# Nanobody variants against a sugar fermentation stimulation protein homolog

The nanobody covers a surface of the sugar fermentation stimulation protein homolog built mainly from two segments: a loop running into a strand, and the end of a helix with the loop that follows it. Everything concluded here about structure and binding comes from computational prediction, not measurement.

Target sequence: MIFNYDIRFGSFIKRPNRFIAHIDLDGQEIISHVPNTGRMHELLIPGTCVLLSYHPSEKRKTKYELRMVKKNDKWFSIDSQLPNALAYEAISKGVIEELKGYTEIKREVKYQNSRFDLQLSGDNQLCFVEVKGVTLEKEGWSYFPDAPTERGRKHIDELIHAVRSGYRAVLLFIVQFEQAKGFSPNKVTDPAFAAKLKEAIEAGVEVLSYGCMITPEEIKVVDKIPIIV

Starting nanobody: QVQLQESGGGLVQAGGSLRLSCTTSGFTLSTYALSWFRQAPGEEREFVGRIEGNTDITRYADSVKGRFTISRDNAKNTFYLQMNSLKTEDTAVYYCAAIDSGELTSYWGQGTQVTVSS

Here is the predicted structure of the unmutated complex.
């Protein structure tokens, strides 16, 4: 995915609430929207380099959008809506080896009382996919979630239900930083999520993790990441 | 009408082998994702394995990986579950299933009993 935003580089000052960050932009303190409600305490540290997109023609109170944060000389994409679009692009281009062979991709599909991010189909084959973005990094390893997530556990239950109804179901983690060594559930922060993930695997849900190449101008899914549950 | 019928279940000693067959009618087998499931008394139905349509790529539950193999014979409209190194935990009713992606419908067989004795 190539971005055509009007890019600005700044320095993080503070985050007064989940939706707003204060950024030093060339000596001026500006306000930016944060498209991620996660805590991100390990990323949003005063003085940290950030990438913004500038939207001057919009009627919004915040004309800036926080897109990326620099940590240990690497860009971290923090937009929580982006992983679904990245997964769609990657599957369409055949980057995700396990998800090849389908002829149609639908986004934001409903199945009974469940909603899935993607439905892959073709020739009486069908796969439901739930996508999760991953920004939590510790010593090169990626973890999900960064805070306890009842919604994330509910999505896993829906994938289990789909498998028990005879369908293929996949939980796909998109790691929003480069060169992750591996992925694991965050057993310390959300032990219930880790247990639910293990239950899902035993029920027949497939769990995949893929990393990205990230520049200020482009993000794309590139490589499978090893998973340790 | 789409129909699936399992056969080949029975009593087998632990460490033994058994082959289940699923005979199908009312569709072309080669284009369908085909699955095996099992259910022990008082438990939830659990996934055993799947063979993808057209590609013959197979996937297995961790509990059976390396011991069970799915295959199909399109000319006979039949697909198989070869079960090796059987354990008492493998005792269950085994079901075959096929997916109709156009109608979001799954078709199921009636099940066949597999009993593994020690």
């Amino acid at each position: 995915m190539i971005f055509n935003y009007d890019i600005r580089f700044g320095s993080f000052i503070k985050r007064p609430n989940r939706f707003i960050a204060h950024i030093d932009l060339d000596g001026q303190e500006i306000i930016s929207h944060v498209p991620n409600t996660g805590r991100m305490h390990e990323l949003l540290i005063p003085g940290t380099c950030v990438l913004l997109s500038y939207h001057p023609s919009e009627k919004r109170k915040t004309k800036y959008e926080l897109r990326m944060v620099k940590k240990n000389d690497k860009w971290f994409s923090i937009d929580s809506q982006l992983p679904n679009a990245l997964a769609y692009e990657a599957i369409s281009k055949g980057v995700i080896e396990e998800l090849k062979g389908y002829t149609e991709i639908k986004r934001e599909v409903k199945y009974q009382n469940s909603r899935f991010d993607l439905q892959l189909s073709g020739d009486n084959q069908l796969c439901f996919v739930e996508v999760k973005g991953v920004t939590l990094e510790k010593e090169g390893w990626s973890y999900f979630p960064d805070a306890p997530t009842e919604r994330g556990r509910k999505h896993i239950d829906e994938l289990i239900h789909a498998v028990r109804s005879g369908y293929r179901a996949v939980l796909l983690f998109i790691v929003q930083f480069e060169q992750a060594k591996g992925f694991s559930p965050n057993k310390v922060t959300d032990p219930a999520f880790a247990a639910k993930l293990k239950e899902a695997i035993e029920a027949g849900v497939e769990v995949l993790s893929y990393g990205c190449m990230i520049t200020p101008e482009e993000i794309k899914v590139v490589d499978k990441i090893p998973i340790i549950v | 009408q789409v129909q699936l019928q399992e056969s080949g279940g029975g009593l087998v000693q632990a460490g033994g082998s058994l082959r289940l067959s699923c005979t199908t009618s009312g569709f072309t087998l080669s284009t369908y994702a085909l699955s095996w499931f099992r259910q022990a008394p008082g438990e939830e139905r659990e996934f055993v394995g799947r063979i993808e349509g057209n590609t013959d790529i197979t996937r297995y539950a961790d509990s059976v990986k390396g011991r069970f193999t799915i295959s199909r014979d399109n000319a006979k409209n039949t697909f198989y579950l070869q079960m090796n190194s059987l354990k008492t935990e493998d005792t269950a009713v085994y079901y075959c299933a096929a997916i109709d992606s156009g109608e979001l419908t799954s078709y199921w067989g009636q099940g066949t009993q597999v009993t593994v004795s020690s």

Residues are numbered sequentially along each chain, without an antibody numbering scheme. In the starting design, all three of the binder's complementarity-determining regions (CDRs) meet the first segment, target Asp123 to Leu126. CDR2, CDR3 and the framework cover the second, target Val163 to Arg168. Each candidate is made from, and compared with, the current lead, which is initially the starting design.

## I99V

The CDR3 mutation I99V ranks far worse than the starting design. Binder Ile99 rests against target Gly166 and Tyr167, and with valine, one carbon smaller, no reliable binding arrangement emerges. Reduced packing is a possible cause, but there are no new contacts to examine.

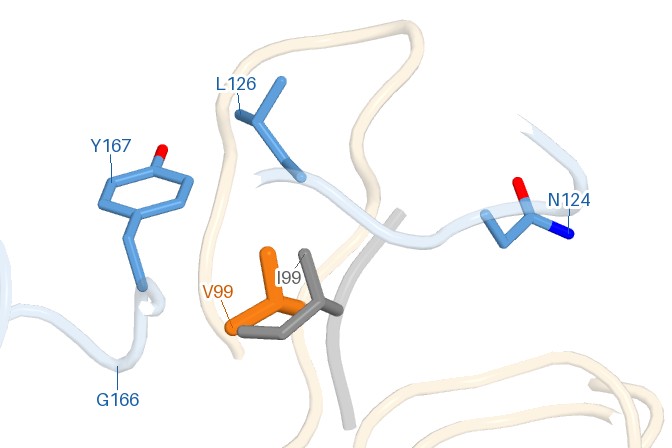
I99V near target Gly166 and Tyr167, with the old side chain gray, the new one orange and target residues blue. Each close-up shows one of several predicted models, with close polar atoms joined by dashes; the text counts only contacts that most of the models share.

## S101A

S101A, also in CDR3, is expected to enhance affinity and is carried forward. Serine lies against target Asn124, Gln125 and Leu126, while alanine touches only Asn124 and Leu126. No contact is added, so any benefit may come from removing a hydroxyl beside the nonpolar leucine.

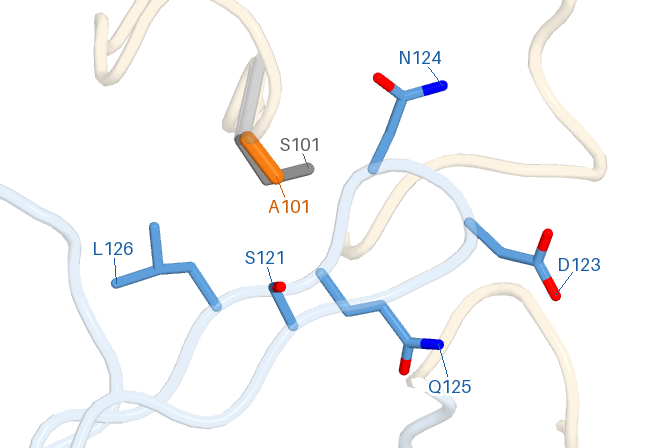
S101A beside target Asn124, Gln125 and Leu126.

## G53A

With G53A in CDR2, predicted affinity is much higher, and this candidate becomes the current lead. Alanine keeps glycine's backbone hydrogen bond to target Gln125 and adds packing against Asn124. Binder Thr31, Phe47 and Asn54 gain hydrogen bonds to target Asn124, Ala203 and Asp123, respectively, although some contacts elsewhere disappear. The methyl group plausibly fills a small space while restricting a flexible loop.

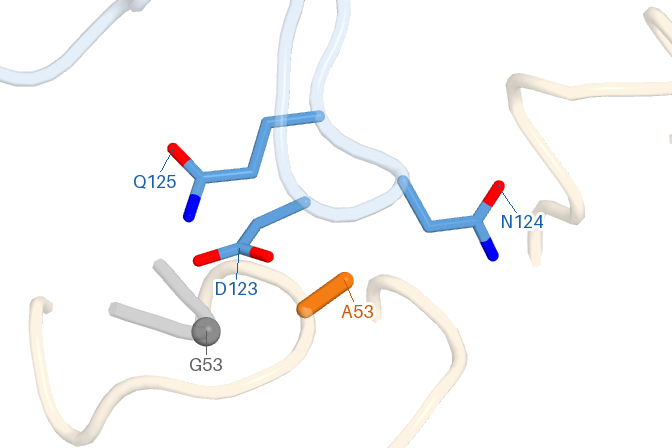
G53A with target Asp123, Asn124 and Gln125.

## R59Y

The CDR2 candidate R59Y is a much poorer predicted binder. Binder Arg59 lies against target Arg168 despite their shared positive charge. Tyrosine removes that repulsion, keeps the contact and adds a hydrogen bond, so the local chemistry does not explain the result. Farther away, binder Asp100 loses its hydrogen bond to target Asn124.

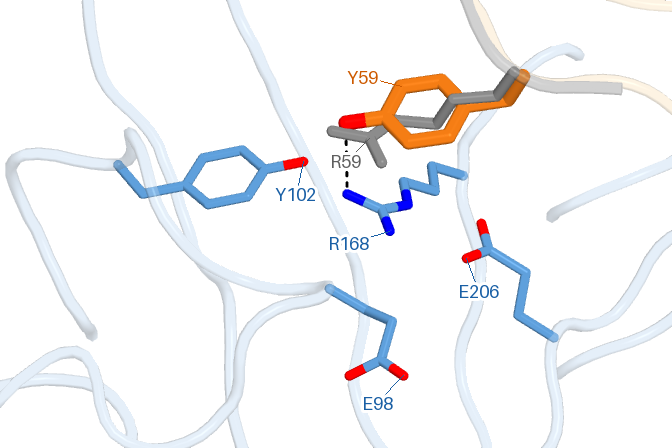
R59Y near target Arg168 and Glu206.

## I99F

The predicted effect of I99F is strongly negative. Isoleucine contacts both target Gly166 and Tyr167, whereas phenylalanine reaches only Tyr167. Binder Thr105 and Phe47 also lose their backbone hydrogen bonds to target Tyr167 and Ala203, suggesting that the ring is too bulky for the binder to sit closely.

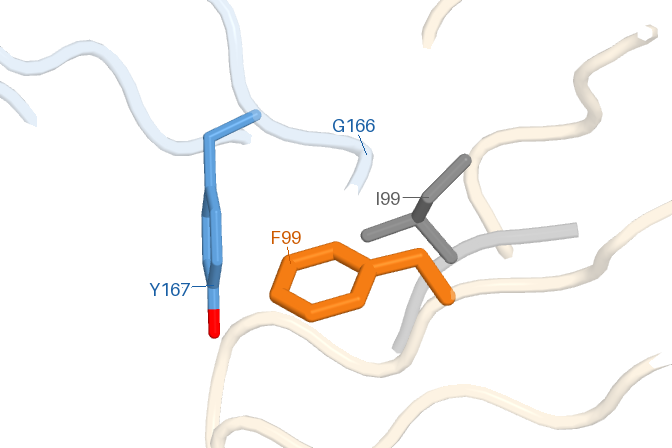
I99F beside target Gly166 and Tyr167.

## L104I

L104I in CDR3 ranks worse than the current lead. Isoleucine retains leucine's packing and backbone hydrogen bond with target Tyr167 and additionally touches Tyr111 and Leu126, but binder Asp100 no longer bonds to target Asn124. Branching closer to the backbone may shift CDR3 enough to outweigh the added contacts.

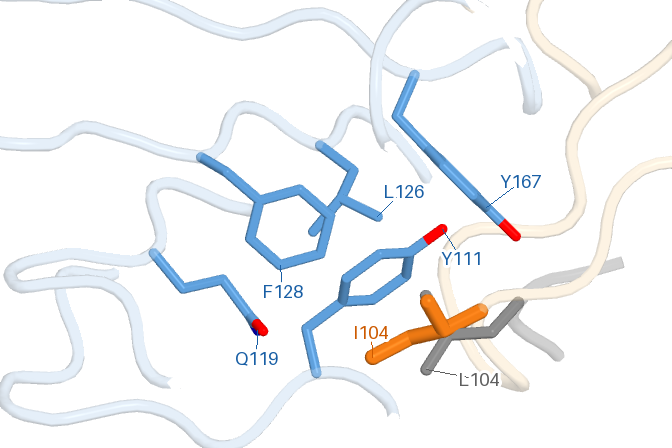
L104I among target Tyr111, Leu126 and Tyr167.

## A53S

A53S is expected to reduce affinity sharply. Serine hydrogen-bonds to target Gln125 and the Asp123 backbone but gives up alanine's packing against Asn124. Binder Asn54 loses its own bond to Asp123, and binder Phe47 and Asp100 also lose hydrogen bonds. The hydroxyl may therefore compete with an existing polar network that a methyl group leaves intact.

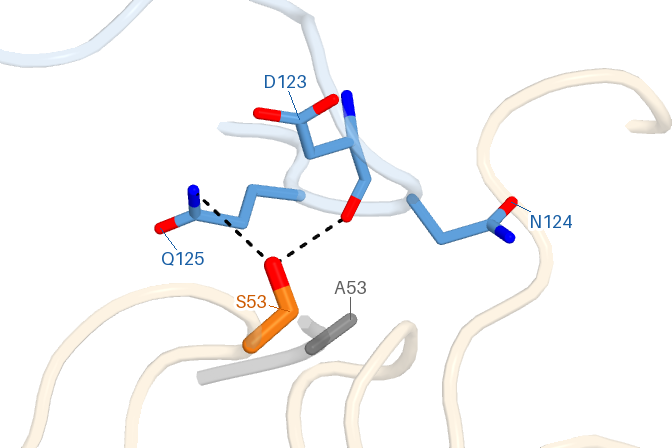
A53S next to target Asp123, Asn124 and Gln125.

## S35G/G102E

S35G/G102E is a better predicted binder, and both mutations enter the current lead. In CDR1, Ser35 only grazes target Gly166, and glycine makes no persistent contact. In CDR3, Glu102 preserves the backbone hydrogen bond to target Asn124 and adds packing against it. Binder Arg50 also trades its like-charge contact with target Arg168 for a hydrogen bond to the Gly166 backbone. Neither mutation is examined alone, so their contributions cannot be separated.

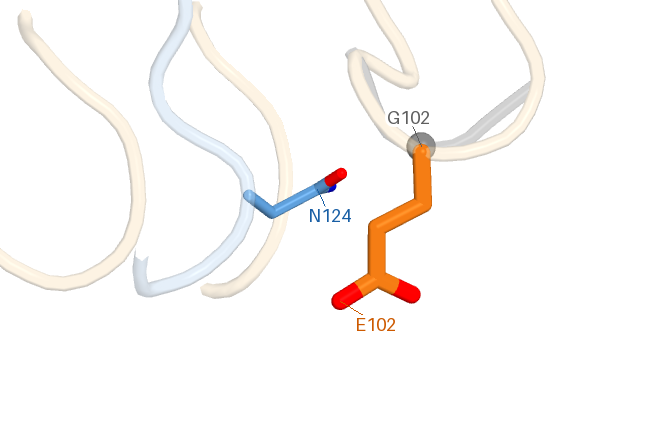
G102E beside target Asn124.

## R59W

Predicted affinity is far lower with R59W. Tryptophan stays against target Arg168 without arginine's charge repulsion and also touches Glu206, so the contacts again offer no explanation. Since tyrosine fares similarly, this position may suit a flexible side chain better than an aromatic ring.

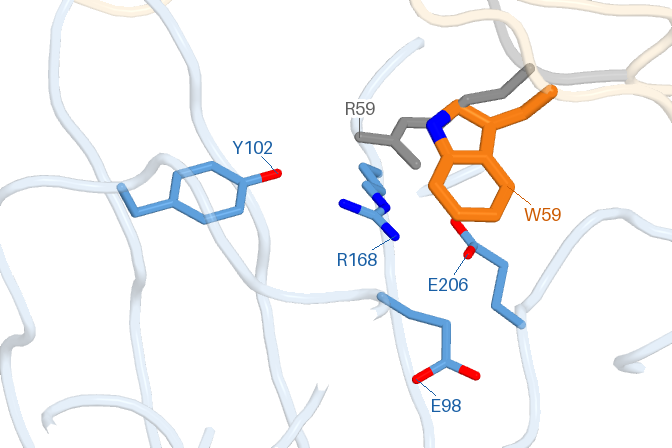
R59W with target Arg168 and Glu206.

## N54K/A101L

N54K/A101L ranks far worse. In the current lead, Asn54 in CDR2 hydrogen-bonds to the backbone of target Asp123, and binder Ala101 fits against target Asn124, Gln125 and Leu126. The candidate cannot be placed reliably on the target. Lysine could break the bond, leucine could crowd the strand, or both.

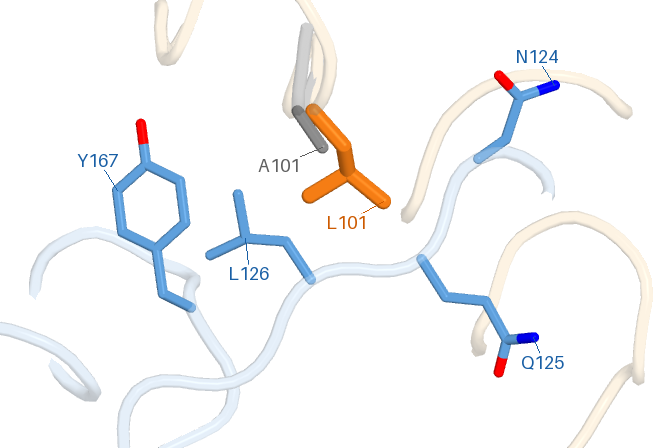
A101L near target Asn124, Gln125, Leu126 and Tyr167.

## E52N

E52N in CDR2 has a strongly negative predicted effect. Binder Glu52 only brushes target Gln125 and Arg168, yet the shorter, neutral asparagine leaves the binding geometry uncertain. The negative charge may help offset target Arg168 and the binder's own arginines, although the sparse contacts cannot establish this.

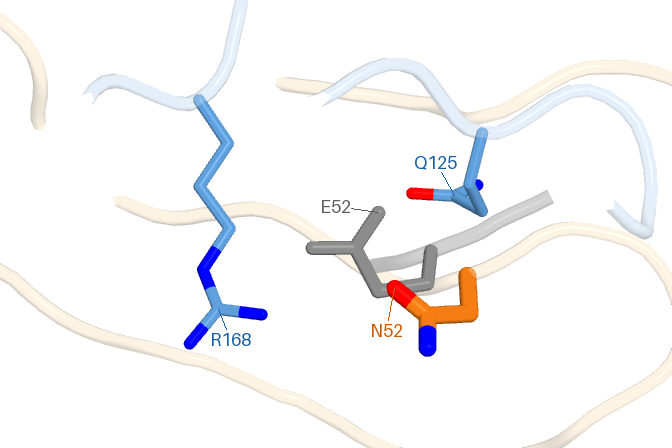
E52N near target Gln125 and Arg168.

## Y32F/R50W

Combining Y32F in CDR1 with R50W in CDR2 gives a much poorer predicted binder. Binder Tyr32 makes marginal contact with target Asn124, while binder Arg50 hydrogen-bonds to the target's Gly166 backbone. No dependable complex is predicted for the candidate. Replacing that arginine with a bulky ring is a plausible cause, but loss of the tyrosine hydroxyl may contribute.

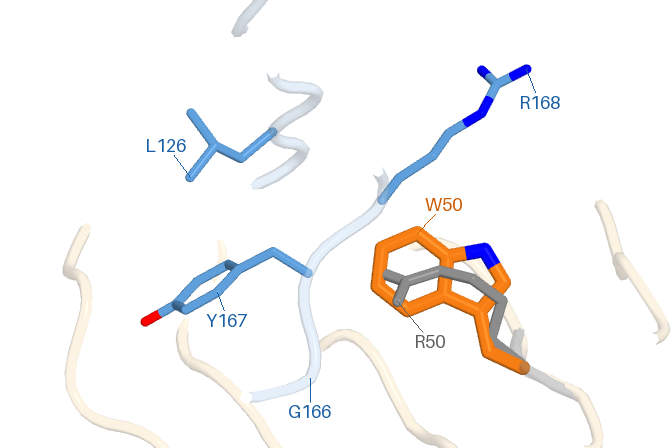
R50W, overlaid on the current lead's pose, near target Gly166, Tyr167 and Arg168.

## I99V

Applied to the current lead, I99V leaves predicted affinity essentially unchanged. Valine contacts target Gly166 and Tyr167 just as isoleucine does. The contrast with the starting design suggests that the intervening mutations support the interface well enough to tolerate a smaller side chain.

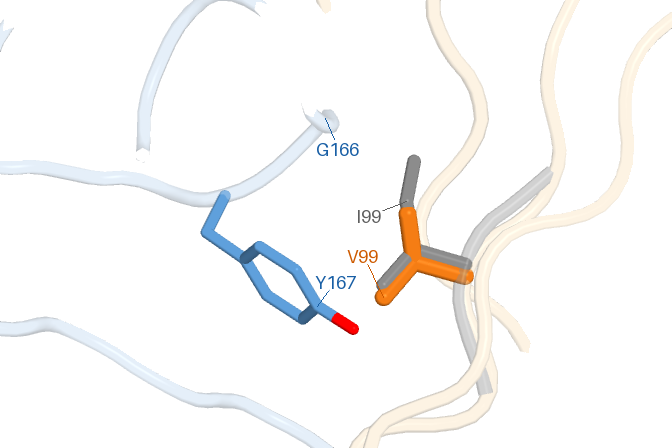
I99V against target Gly166 and Tyr167.

## A101S

The reversion A101S ranks about level with the current lead, which keeps alanine. Both residues lie against target Asn124, Gln125 and Leu126 and bond to Asn124 through their backbone. Serine adds a hydrogen bond to the Asn124 backbone, which may now compensate for its polarity. Alanine's earlier advantage thus appears to depend on the surrounding sequence.

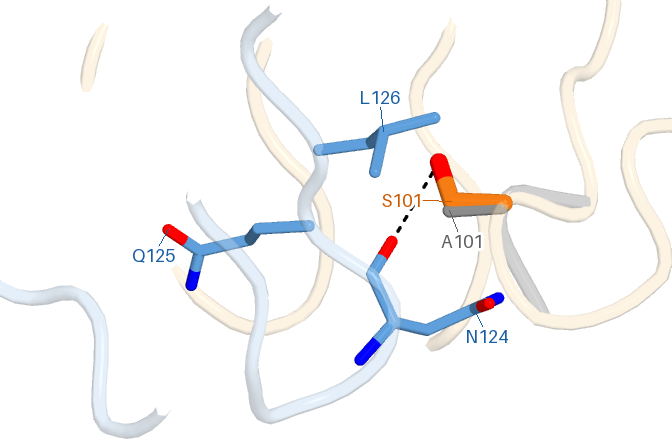
A101S alongside target Asn124, Gln125 and Leu126.

## I99V/T105A

The CDR3 pair I99V/T105A is expected to reduce affinity greatly. In the current lead, Ile99 rests on target Gly166 and Tyr167, and binder Thr105 bonds to Tyr167 through its backbone, whereas the candidate has no well-defined placement. Because I99V alone is tolerated here, T105A is implicated, by itself or together with valine. Alanine has the same backbone groups, so threonine may act by shaping the loop.

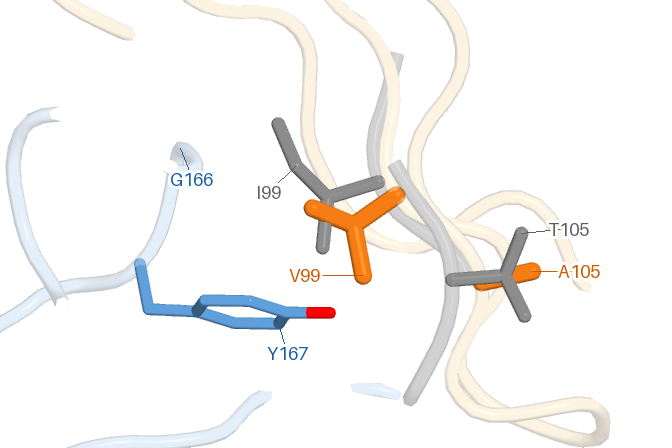
I99V/T105A, overlaid on the current lead's pose, beside target Gly166 and Tyr167.

## S106Y

With S106Y in CDR3, predicted affinity is much lower. Serine hydrogen-bonds to the backbone of target Ser165. Tyrosine bonds to the backbones of both Ser165 and Gly166 and lies along them and Tyr167. However, binder Arg45 loses its hydrogen bonds with target Arg164, and binder Thr105 its bond to Tyr167, suggesting that the ring gains contacts by displacing its neighbours.

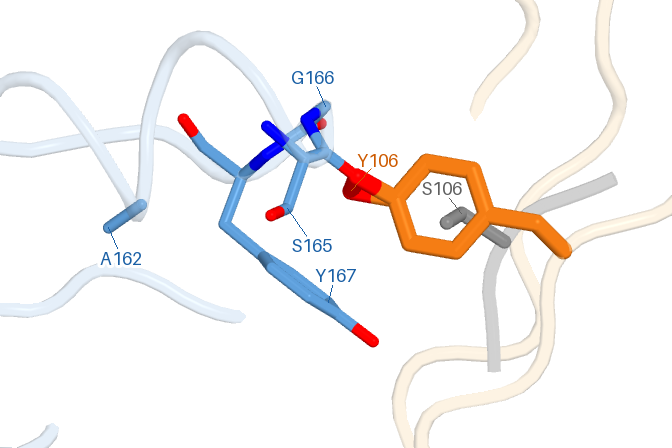
S106Y near target Ser165, Gly166 and Tyr167.

## S35G/G53A/S101A/G102E

The best design in the series carries S35G/G53A/S101A/G102E. It ranks far better than the starting design, and its interface is predicted with confidence.

Final nanobody: QVQLQESGGGLVQAGGSLRLSCTTSGFTLSTYALGWFRQAPGEEREFVGRIEANTDITRYADSVKGRFTISRDNAKNTFYLQMNSLKTEDTAVYYCAAIDAEELTSYWGQGTQVTVSS

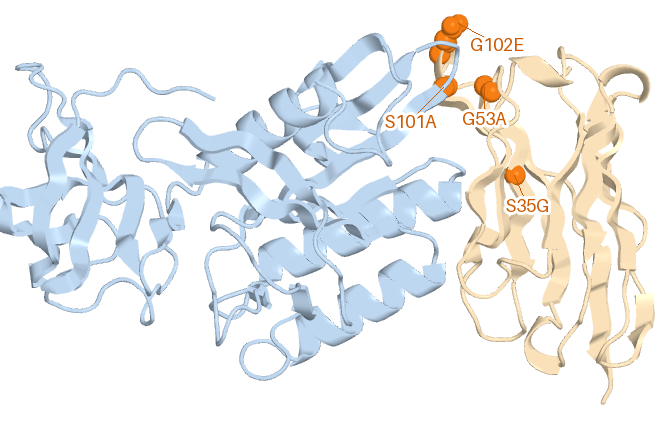
The whole final complex, with the target pale blue, the binder pale orange and side chains that differ from the start as orange spheres.

Against target Asp123 to Leu126, the predictions favor a close approach through small side chains and backbone hydrogen bonds. On the binder, this means alanine at 53 in preference to glycine or serine, and alanine or, in the final sequence, serine at 101. Binder Thr31, Asn54 and Glu102 complete this network, with Glu102 supported only in combination with Gly35.

Against target Val163 to Arg168, the predictions favor a medium aliphatic side chain at binder position 99, where isoleucine is more dependable than valine, along with Leu104, Thr105 and a small, polar Ser106. Framework residues Phe37, Glu44, Arg45, Phe47 and Trp108 also cover this segment, although no candidate varies them. The binder's charged Glu52 and Arg59 are best retained, as is Arg50 on less direct evidence. Aromatic replacements at 59, 99 and 106 are disfavored, and on this surface added local contacts do not reliably mean higher predicted affinity.